The starting design is an antibody Fv modelled against the loops and neighboring strands of a gp53-like domain-containing protein from Phascolarctobacterium faecium. Every structure here, and every gain, loss or lack of change in affinity, is computed rather than measured.

Target: MVYKQWGYGNSESTQTFPIKFTNSVIGIYGSKRAINYEYTFAATSITNTNFFMSTRNAEGNSRVIACNWLAIGQ

Starting design: VH: QVHLQQSGAELLRPGTSVKMSCKASGYTFTTYPIGWTKQRPGHGLEWIGDIFPESGFANYNEKFKGKATLTADKSSSTAYMQFSSLTSEDSAIYYCARQNYIDDSPNLSDYWGQGTSVTVSS VL: DIILTQDELSNPVTSGESVSISCRSSKSVVISEDLSELNWFLQRPGQSPQLLIYLASKRESGVSDRFSGSGSGTDFTLEISRVKAEDVGVYYCQQTRDVPYTFGGGTKLEIK

This is the structural model for those sequences.
Amino acid sequence: MVYKQWGYGNSESTQTFPIKFTNSVIGIYGSKRAINYEYTFAATSITNTNFFMSTRNAEGNSRVIACNWLAIGQ
Amino acid sequence: QVHLQQSGAELLRPGTSVKMSCKASGYTFTTYPIGWTKQRPGHGLEWIGDIFPESGFANYNEKFKGKATLTADKSSSTAYMQFSSLTSEDSAIYYCARQNYIDDSPNLSDYWGQGTSVTVSS
Amino acid sequence: DIILTQDELSNPVTSGESVSISCRSSKSVVISEDLSELNWFLQRPGQSPQLLIYLASKRESGVSDRFSGSGSGTDFTLEISRVKAEDVGVYYCQQTRDVPYTFGGGTKLEIK
């Protein structure tokens, strides 16, 4: 069984899933709400309860950017 | 009632180091980065870098890499900046500021500390 | 690094007049479409900088509507209508499009 969960928050912080995944997270996908084309969304430190949402540019600099995210898992 | 309280003035000798502090109150400290800016008469304002309190990651102005070290302590809601190998060119007022996010615009220095004066005597 | 150039005001300003302060960028500070990452600050004598304008034209909360920002890309203007004694200080533009974030050299406003 595959479940979908979603949220909204600021990057450079931990995002918590509304409900704990019981098996594994298959993928996390996001888009920036801000019009900062040069910054790339990444989800790191993924657990069954949360992940760290990061946005960085090619030079390795970070900014806080509001993002929507979708998590898919079991 | 966001407030940033900076540590007191410093009088230092060349070749030493200094660590100054910026204590935040009135908001969730980990939500926004703290930026640091140098002000010297005749040299305007220079952004040094910012620190992301949740991760401990810092962006640096290349000019200040190796000179400045930015850290944060989440438990005390305090950001720190340490300067090494002080020279007279480091004599300045140093400000911390919260870099807010408003209307899809990040890095908005909306609240500033009162400044820390650093004097490096010859 | 993006260099911001601000002109000096030629004379002290008479209270109640309007004044324009310019900021020119060495590189476009557009982030998308018509949005430019250009901020304005006022530093009053003996005080920390105060954010006035962000995204070239948006007023920060609590800032008087006498302050108005305009421009896009590389050329920006801060206009101050009906100048008052509390407006005295140095005005800085700042770009936050690229690291390092940079400030203009400042424009001093004095009232005679």

Numbering is sequential along each chain. Target R63 is surrounded by heavy-chain F52, P106 and N107 and light-chain E37 and T96. Heavy-chain CDR-H2 also reaches target E12 to T14, while light-chain CDR-L1 rests on target I35.

## Mutant 1

Heavy-chain D to F at position 104 joins light-chain I to D at position 31, S to L at 32 and L to R at 35. Predicted affinity falls sharply. The original residues lie against target A34 and I35, where new charges may fit poorly, but no reliable pose emerges to confirm this.

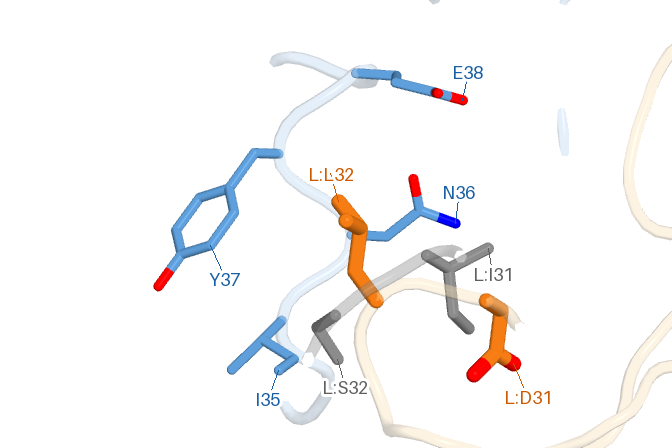
Light-chain S to L at 32 and I to D at 31 near target I35 to E38, with old side chains gray, new ones orange and target residues blue. These views use one predicted model apiece and draw its polar contacts as dashes; a bond that most other predictions lack is treated as absent in the text.

## Mutant 2

With heavy-chain F to L at position 52, N to T at 59 and D to N at 104, plus light-chain R to L at 97, predicted affinity decreases. The antibody shifts, losing hydrogen bonds to target S62 and T14 and a salt bridge to E38. New contacts with target N10, I35 and V64 apparently do not compensate.

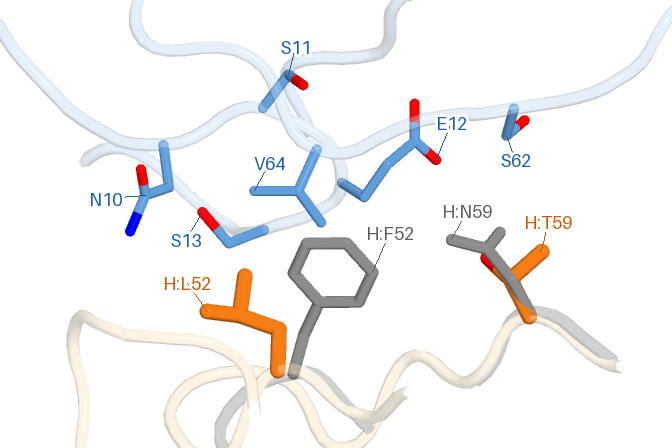
Heavy-chain F to L at 52 and N to T at 59 near target N10, S62 and V64, with the old binder superimposed.

## Mutant 3

Light-chain L to Y at position 35 leaves predicted affinity about the same and is not kept. Leucine touches target I35 while tyrosine finds no lasting partner, suggesting that this contact is dispensable.

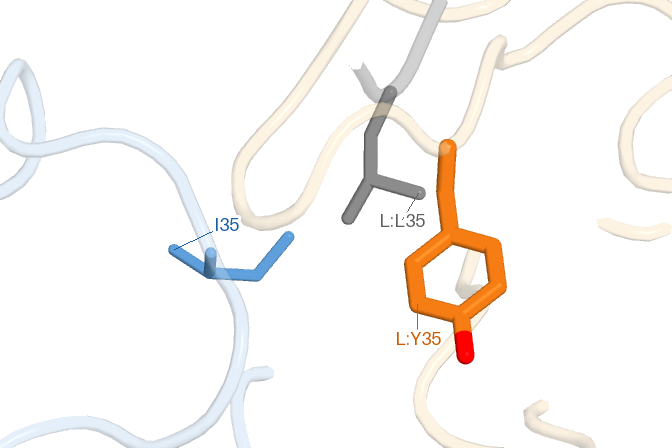
Light-chain L to Y at 35 beside target I35.

## Mutant 4

Heavy-chain T to D at position 31, E to A at 54 and F to K at 57, with light-chain V to I at 99, are expected to reduce affinity greatly. The replaced residues touch target T14, R56 and N61, among others, but without a dependable pose the cause stays unclear.

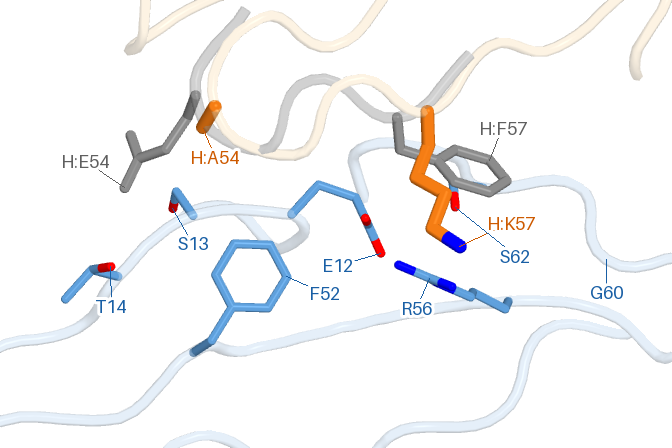
Heavy-chain F to K at 57 and E to A at 54 near target T14 and R56.

## Mutant 5

Pairing heavy-chain S to I at position 55 with light-chain I to T at 31 is computed to be strongly unfavorable. The small serine sits against target F52, where branched isoleucine might crowd the interface, although the mutant's placement is uncertain.

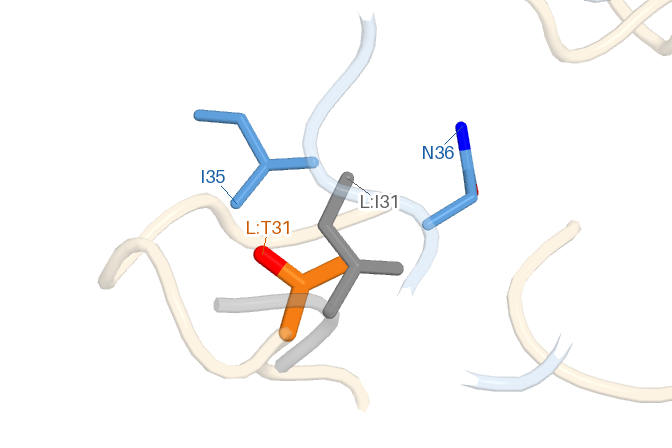
Light-chain I to T at 31, overlaid on the earlier pose near target I35 and N36.

## Mutant 6

Heavy-chain F to H at position 52 and E to T at 54 accompany light-chain I to M at 31 and E to Y at 37. Predicted affinity falls steeply, and no convincing complex forms. Tyrosine cannot keep glutamate's salt bridge to target R63, one possible cause among several.

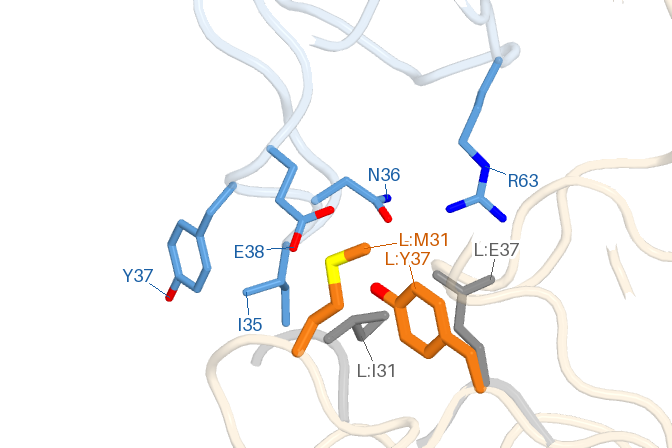
Light-chain I to M at 31 and E to Y at 37, overlaid on the earlier pose near target Y37 and R63.

## Mutant 7

After heavy-chain E to V at position 54 and light-chain R to K at 97, predicted affinity decreases. In a shifted pose, valine meets target F52 but gives up hydrogen bonding to T14. Lysine preserves the positive charge yet loses the salt bridge to target E38: similar side chains need not make the same contacts.

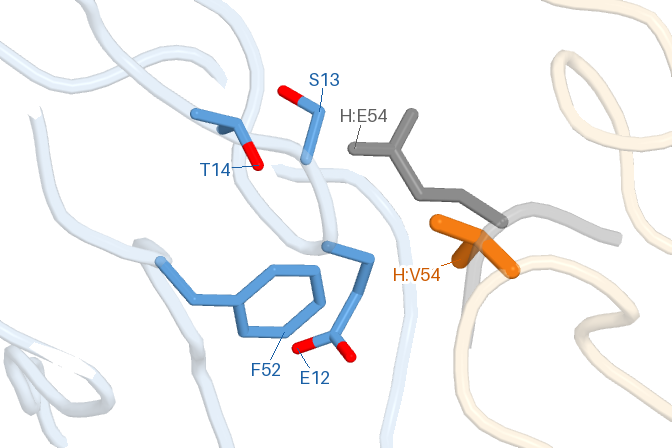
Heavy-chain E to V at 54 near target T14 and F52.

## Mutant 8

Light-chain Y to E at position 101 is computed to be unfavorable. Both residues only graze target R63, so the effect may be indirect: heavy-chain F52 and N107 lose their hold on that arginine, and light-chain R97 loses its salt bridge to target E38.

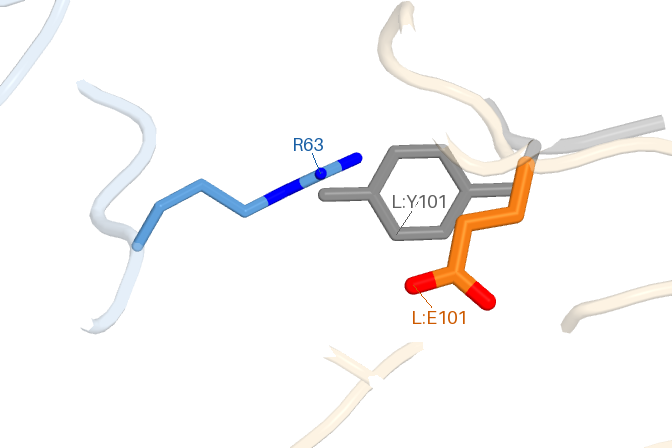
Light-chain Y to E at 101 beside target R63.

## Mutant 9

With heavy-chain N to D at position 107, predicted affinity falls sharply. Asparagine hydrogen-bonds to target R63, and aspartate looks like a natural partner, yet no reliable pose results. Perhaps burying another acid is costly when light-chain E37 already balances the arginine.

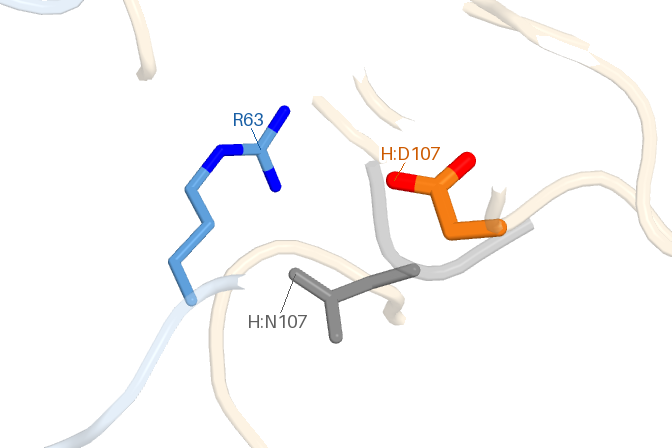
Heavy-chain N to D at 107 beside target R63.

## Mutant 10

Heavy-chain P to L at position 33, F to Y at 52 and D to E at 104, plus light-chain S to K at 32, are expected to reduce affinity severely. Each enlarges a residue near target V64, R63, A34 or I35. Crowding is plausible, but the structure is too uncertain to tell.

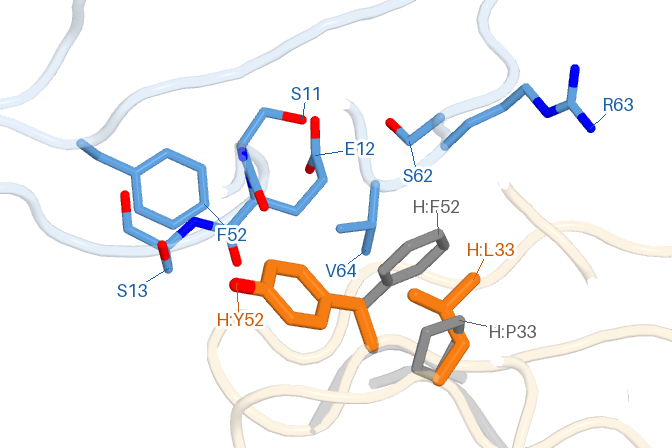
Heavy-chain F to Y at 52 and P to L at 33, overlaid on the earlier pose near target E12, R63 and V64.

## Mutant 11

With heavy-chain N to L at position 107, predicted affinity rises, and this mutant replaces the start as the running best. Leucine only brushes target R63, losing the hydrogen bond. Heavy-chain P33, N59 and Y101 gain packing on target V64, S62 and N10 respectively, while some contacts with target R63, I65 and A66 disappear. Given the aspartate result, this position seems to prefer a nonpolar residue to an acid.

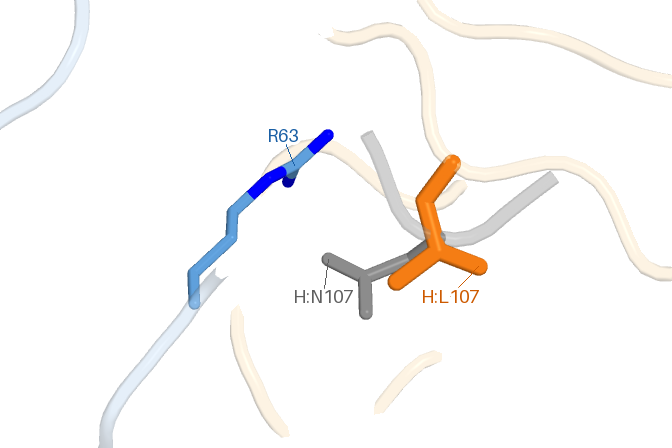
Heavy-chain N to L at 107 beside target R63.

## Mutant 12

Heavy-chain E to A at position 54 with light-chain E to D at 37 is computed to be roughly neutral and is set aside. Heavy-chain E54 now makes only glancing contact, so there seems little to lose. The shorter light-chain acid keeps the hydrogen bond to target Y37 and the salt bridge to R63.

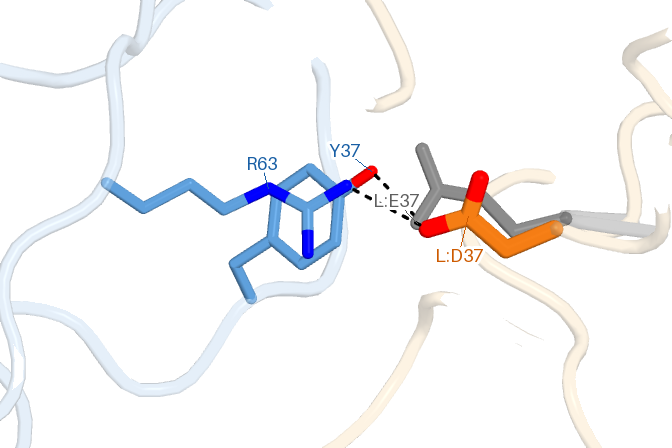
Light-chain E to D at 37 near target Y37 and R63.

## Mutant 13

Heavy-chain F to K at position 57 with light-chain E to D at 37 is expected to enhance affinity, and both carry forward. Lysine lies along target R56 as phenylalanine did and adds a hydrogen bond to the G60 backbone, while aspartate retains its polar contacts. The new bond may explain the gain, though neither substitution is tested alone.

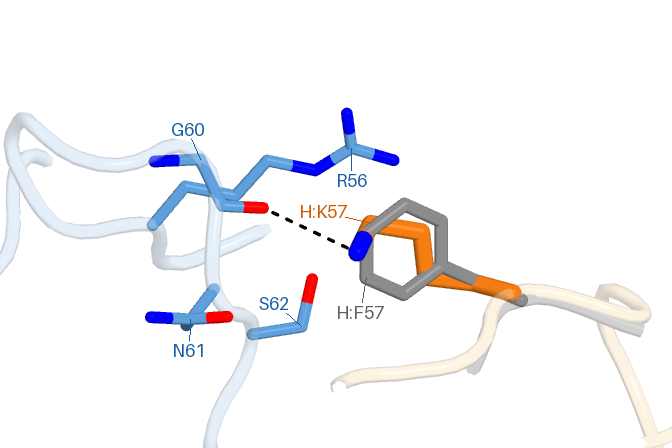
Heavy-chain F to K at 57 near target R56 and G60.

## Mutant 14

When heavy-chain E to A at position 54 accompanies light-chain S to D at 32, predicted affinity decreases. Neither original residue holds the target in the running best, and aspartate merely skims target N36. The contacts do not explain the loss.

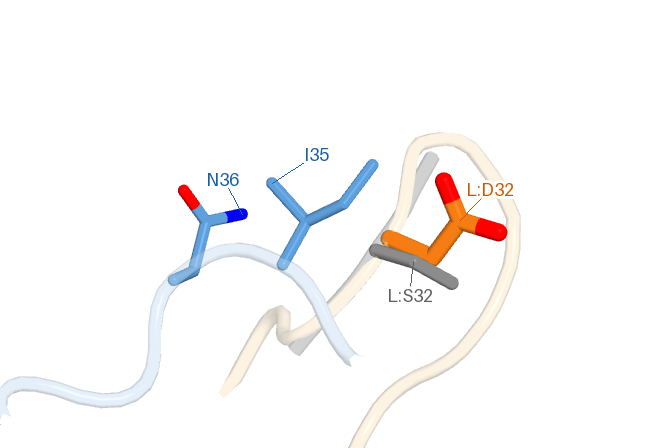
Light-chain S to D at 32 near target I35 and N36.

## Mutant 15

Heavy-chain S to W at position 55, K to T at 57, P to D at 106 and L to W at 107 are computed to be highly unfavorable. No trustworthy pose emerges. Tryptophans may be too bulky beside target F52 and R63, and the lysine that reaches target G60 is gone.

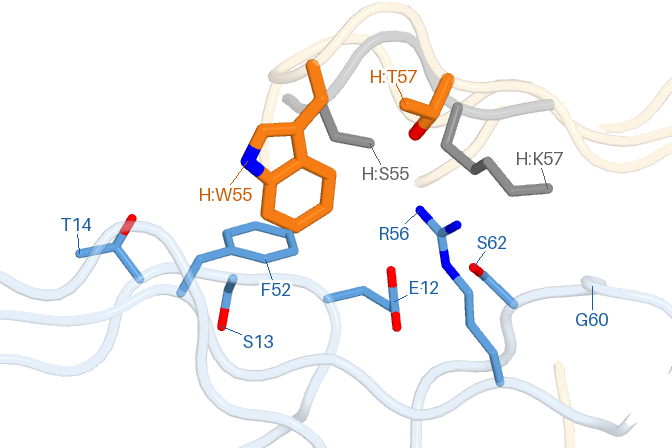
Heavy-chain K to T at 57 and S to W at 55, overlaid on the earlier pose near target F52, R56 and G60.

## Mutant 16

Following heavy-chain F to L at position 52 and light-chain D to A at 37, predicted affinity falls steeply, leaving the binding mode unresolved. The pair removes an aromatic ring lying on target E12, S62 and V64 and the acid paired with target R63. Either loss could matter.

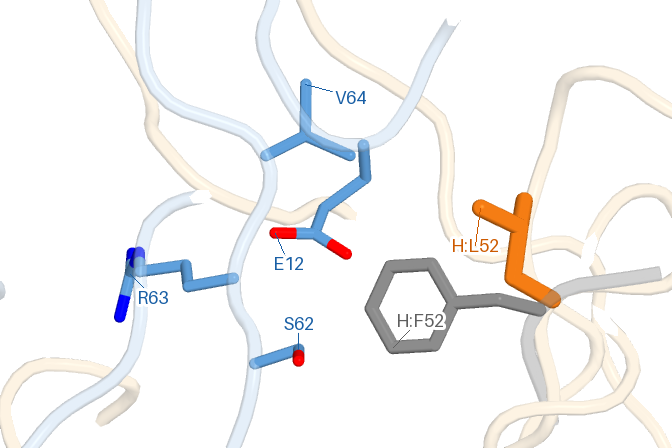
Heavy-chain F to L at 52, overlaid on the earlier pose near target E12, S62 and V64.

## Mutant 17

Heavy-chain T to S at position 31, I to D at 102 and D to E at 103 join light-chain S to D at 32. Predicted affinity increases, and all are kept. None of the old residues steadily touches the target, and the new acids only brush target Y8, N10, N36 and A66. The backbone of heavy-chain S105, however, gains hydrogen bonds to target Y37 and R63, suggesting that CDR-H3 settles differently. No single substitution can take the credit.

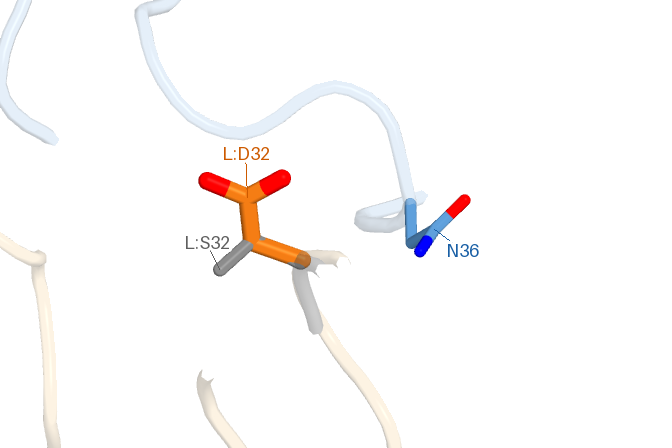
Light-chain S to D at 32 beside target N36.

## What the predictions favor

Mutant 17 is the overall best, with predicted affinity far above the start: VH: QVHLQQSGAELLRPGTSVKMSCKASGYTFTSYPIGWTKQRPGHGLEWIGDIFPESGKANYNEKFKGKATLTADKSSSTAYMQFSSLTSEDSAIYYCARQNYDEDSPLLSDYWGQGTSVTVSS VL: DIILTQDELSNPVTSGESVSISCRSSKSVVIDEDLSDLNWFLQRPGQSPQLLIYLASKRESGVSDRFSGSGSGTDFTLEISRVKAEDVGVYYCQQTRDVPYTFGGGTKLEIK

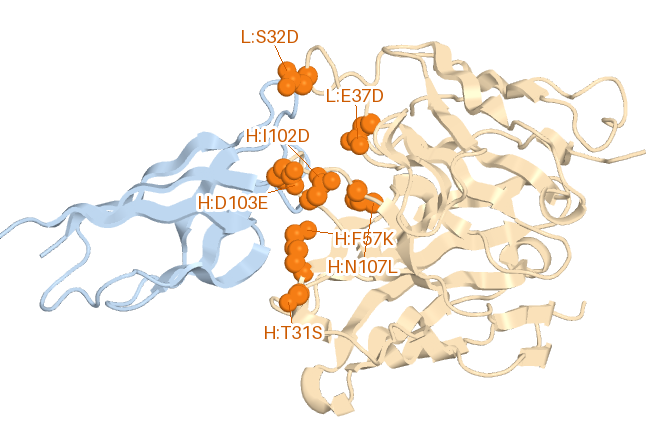
The final complex, with the target pale blue, the antibody pale orange and side chains that differ from the start as orange spheres.

The predictions favor a binder built around target R63, with an acid at light-chain 37 for the salt bridge, backbone hydrogen bonds from light-chain T96 and heavy-chain S105, and nonpolar leucine nearby at heavy-chain 107. The acids at heavy-chain 102 and 103 and light-chain 32 are supported only as part of a combination.

Around that center, the favored heavy chain has aromatic F52 and Y101 for packing, a small serine at 55 against target F52, and K57 and N59 to hydrogen-bond with the backbone of target G60 and S62. The light chain offers hydrophobic I31 to target Y37 and positively charged R97 to target E38.

The clearest things to avoid are acids at heavy-chain 107 and light-chain 101, despite the nearby arginine. Replacing heavy-chain F52, enlarging heavy-chain S55 or removing the acid at light-chain 37 also accompanies lower predicted affinity, though each is seen only alongside other substitutions.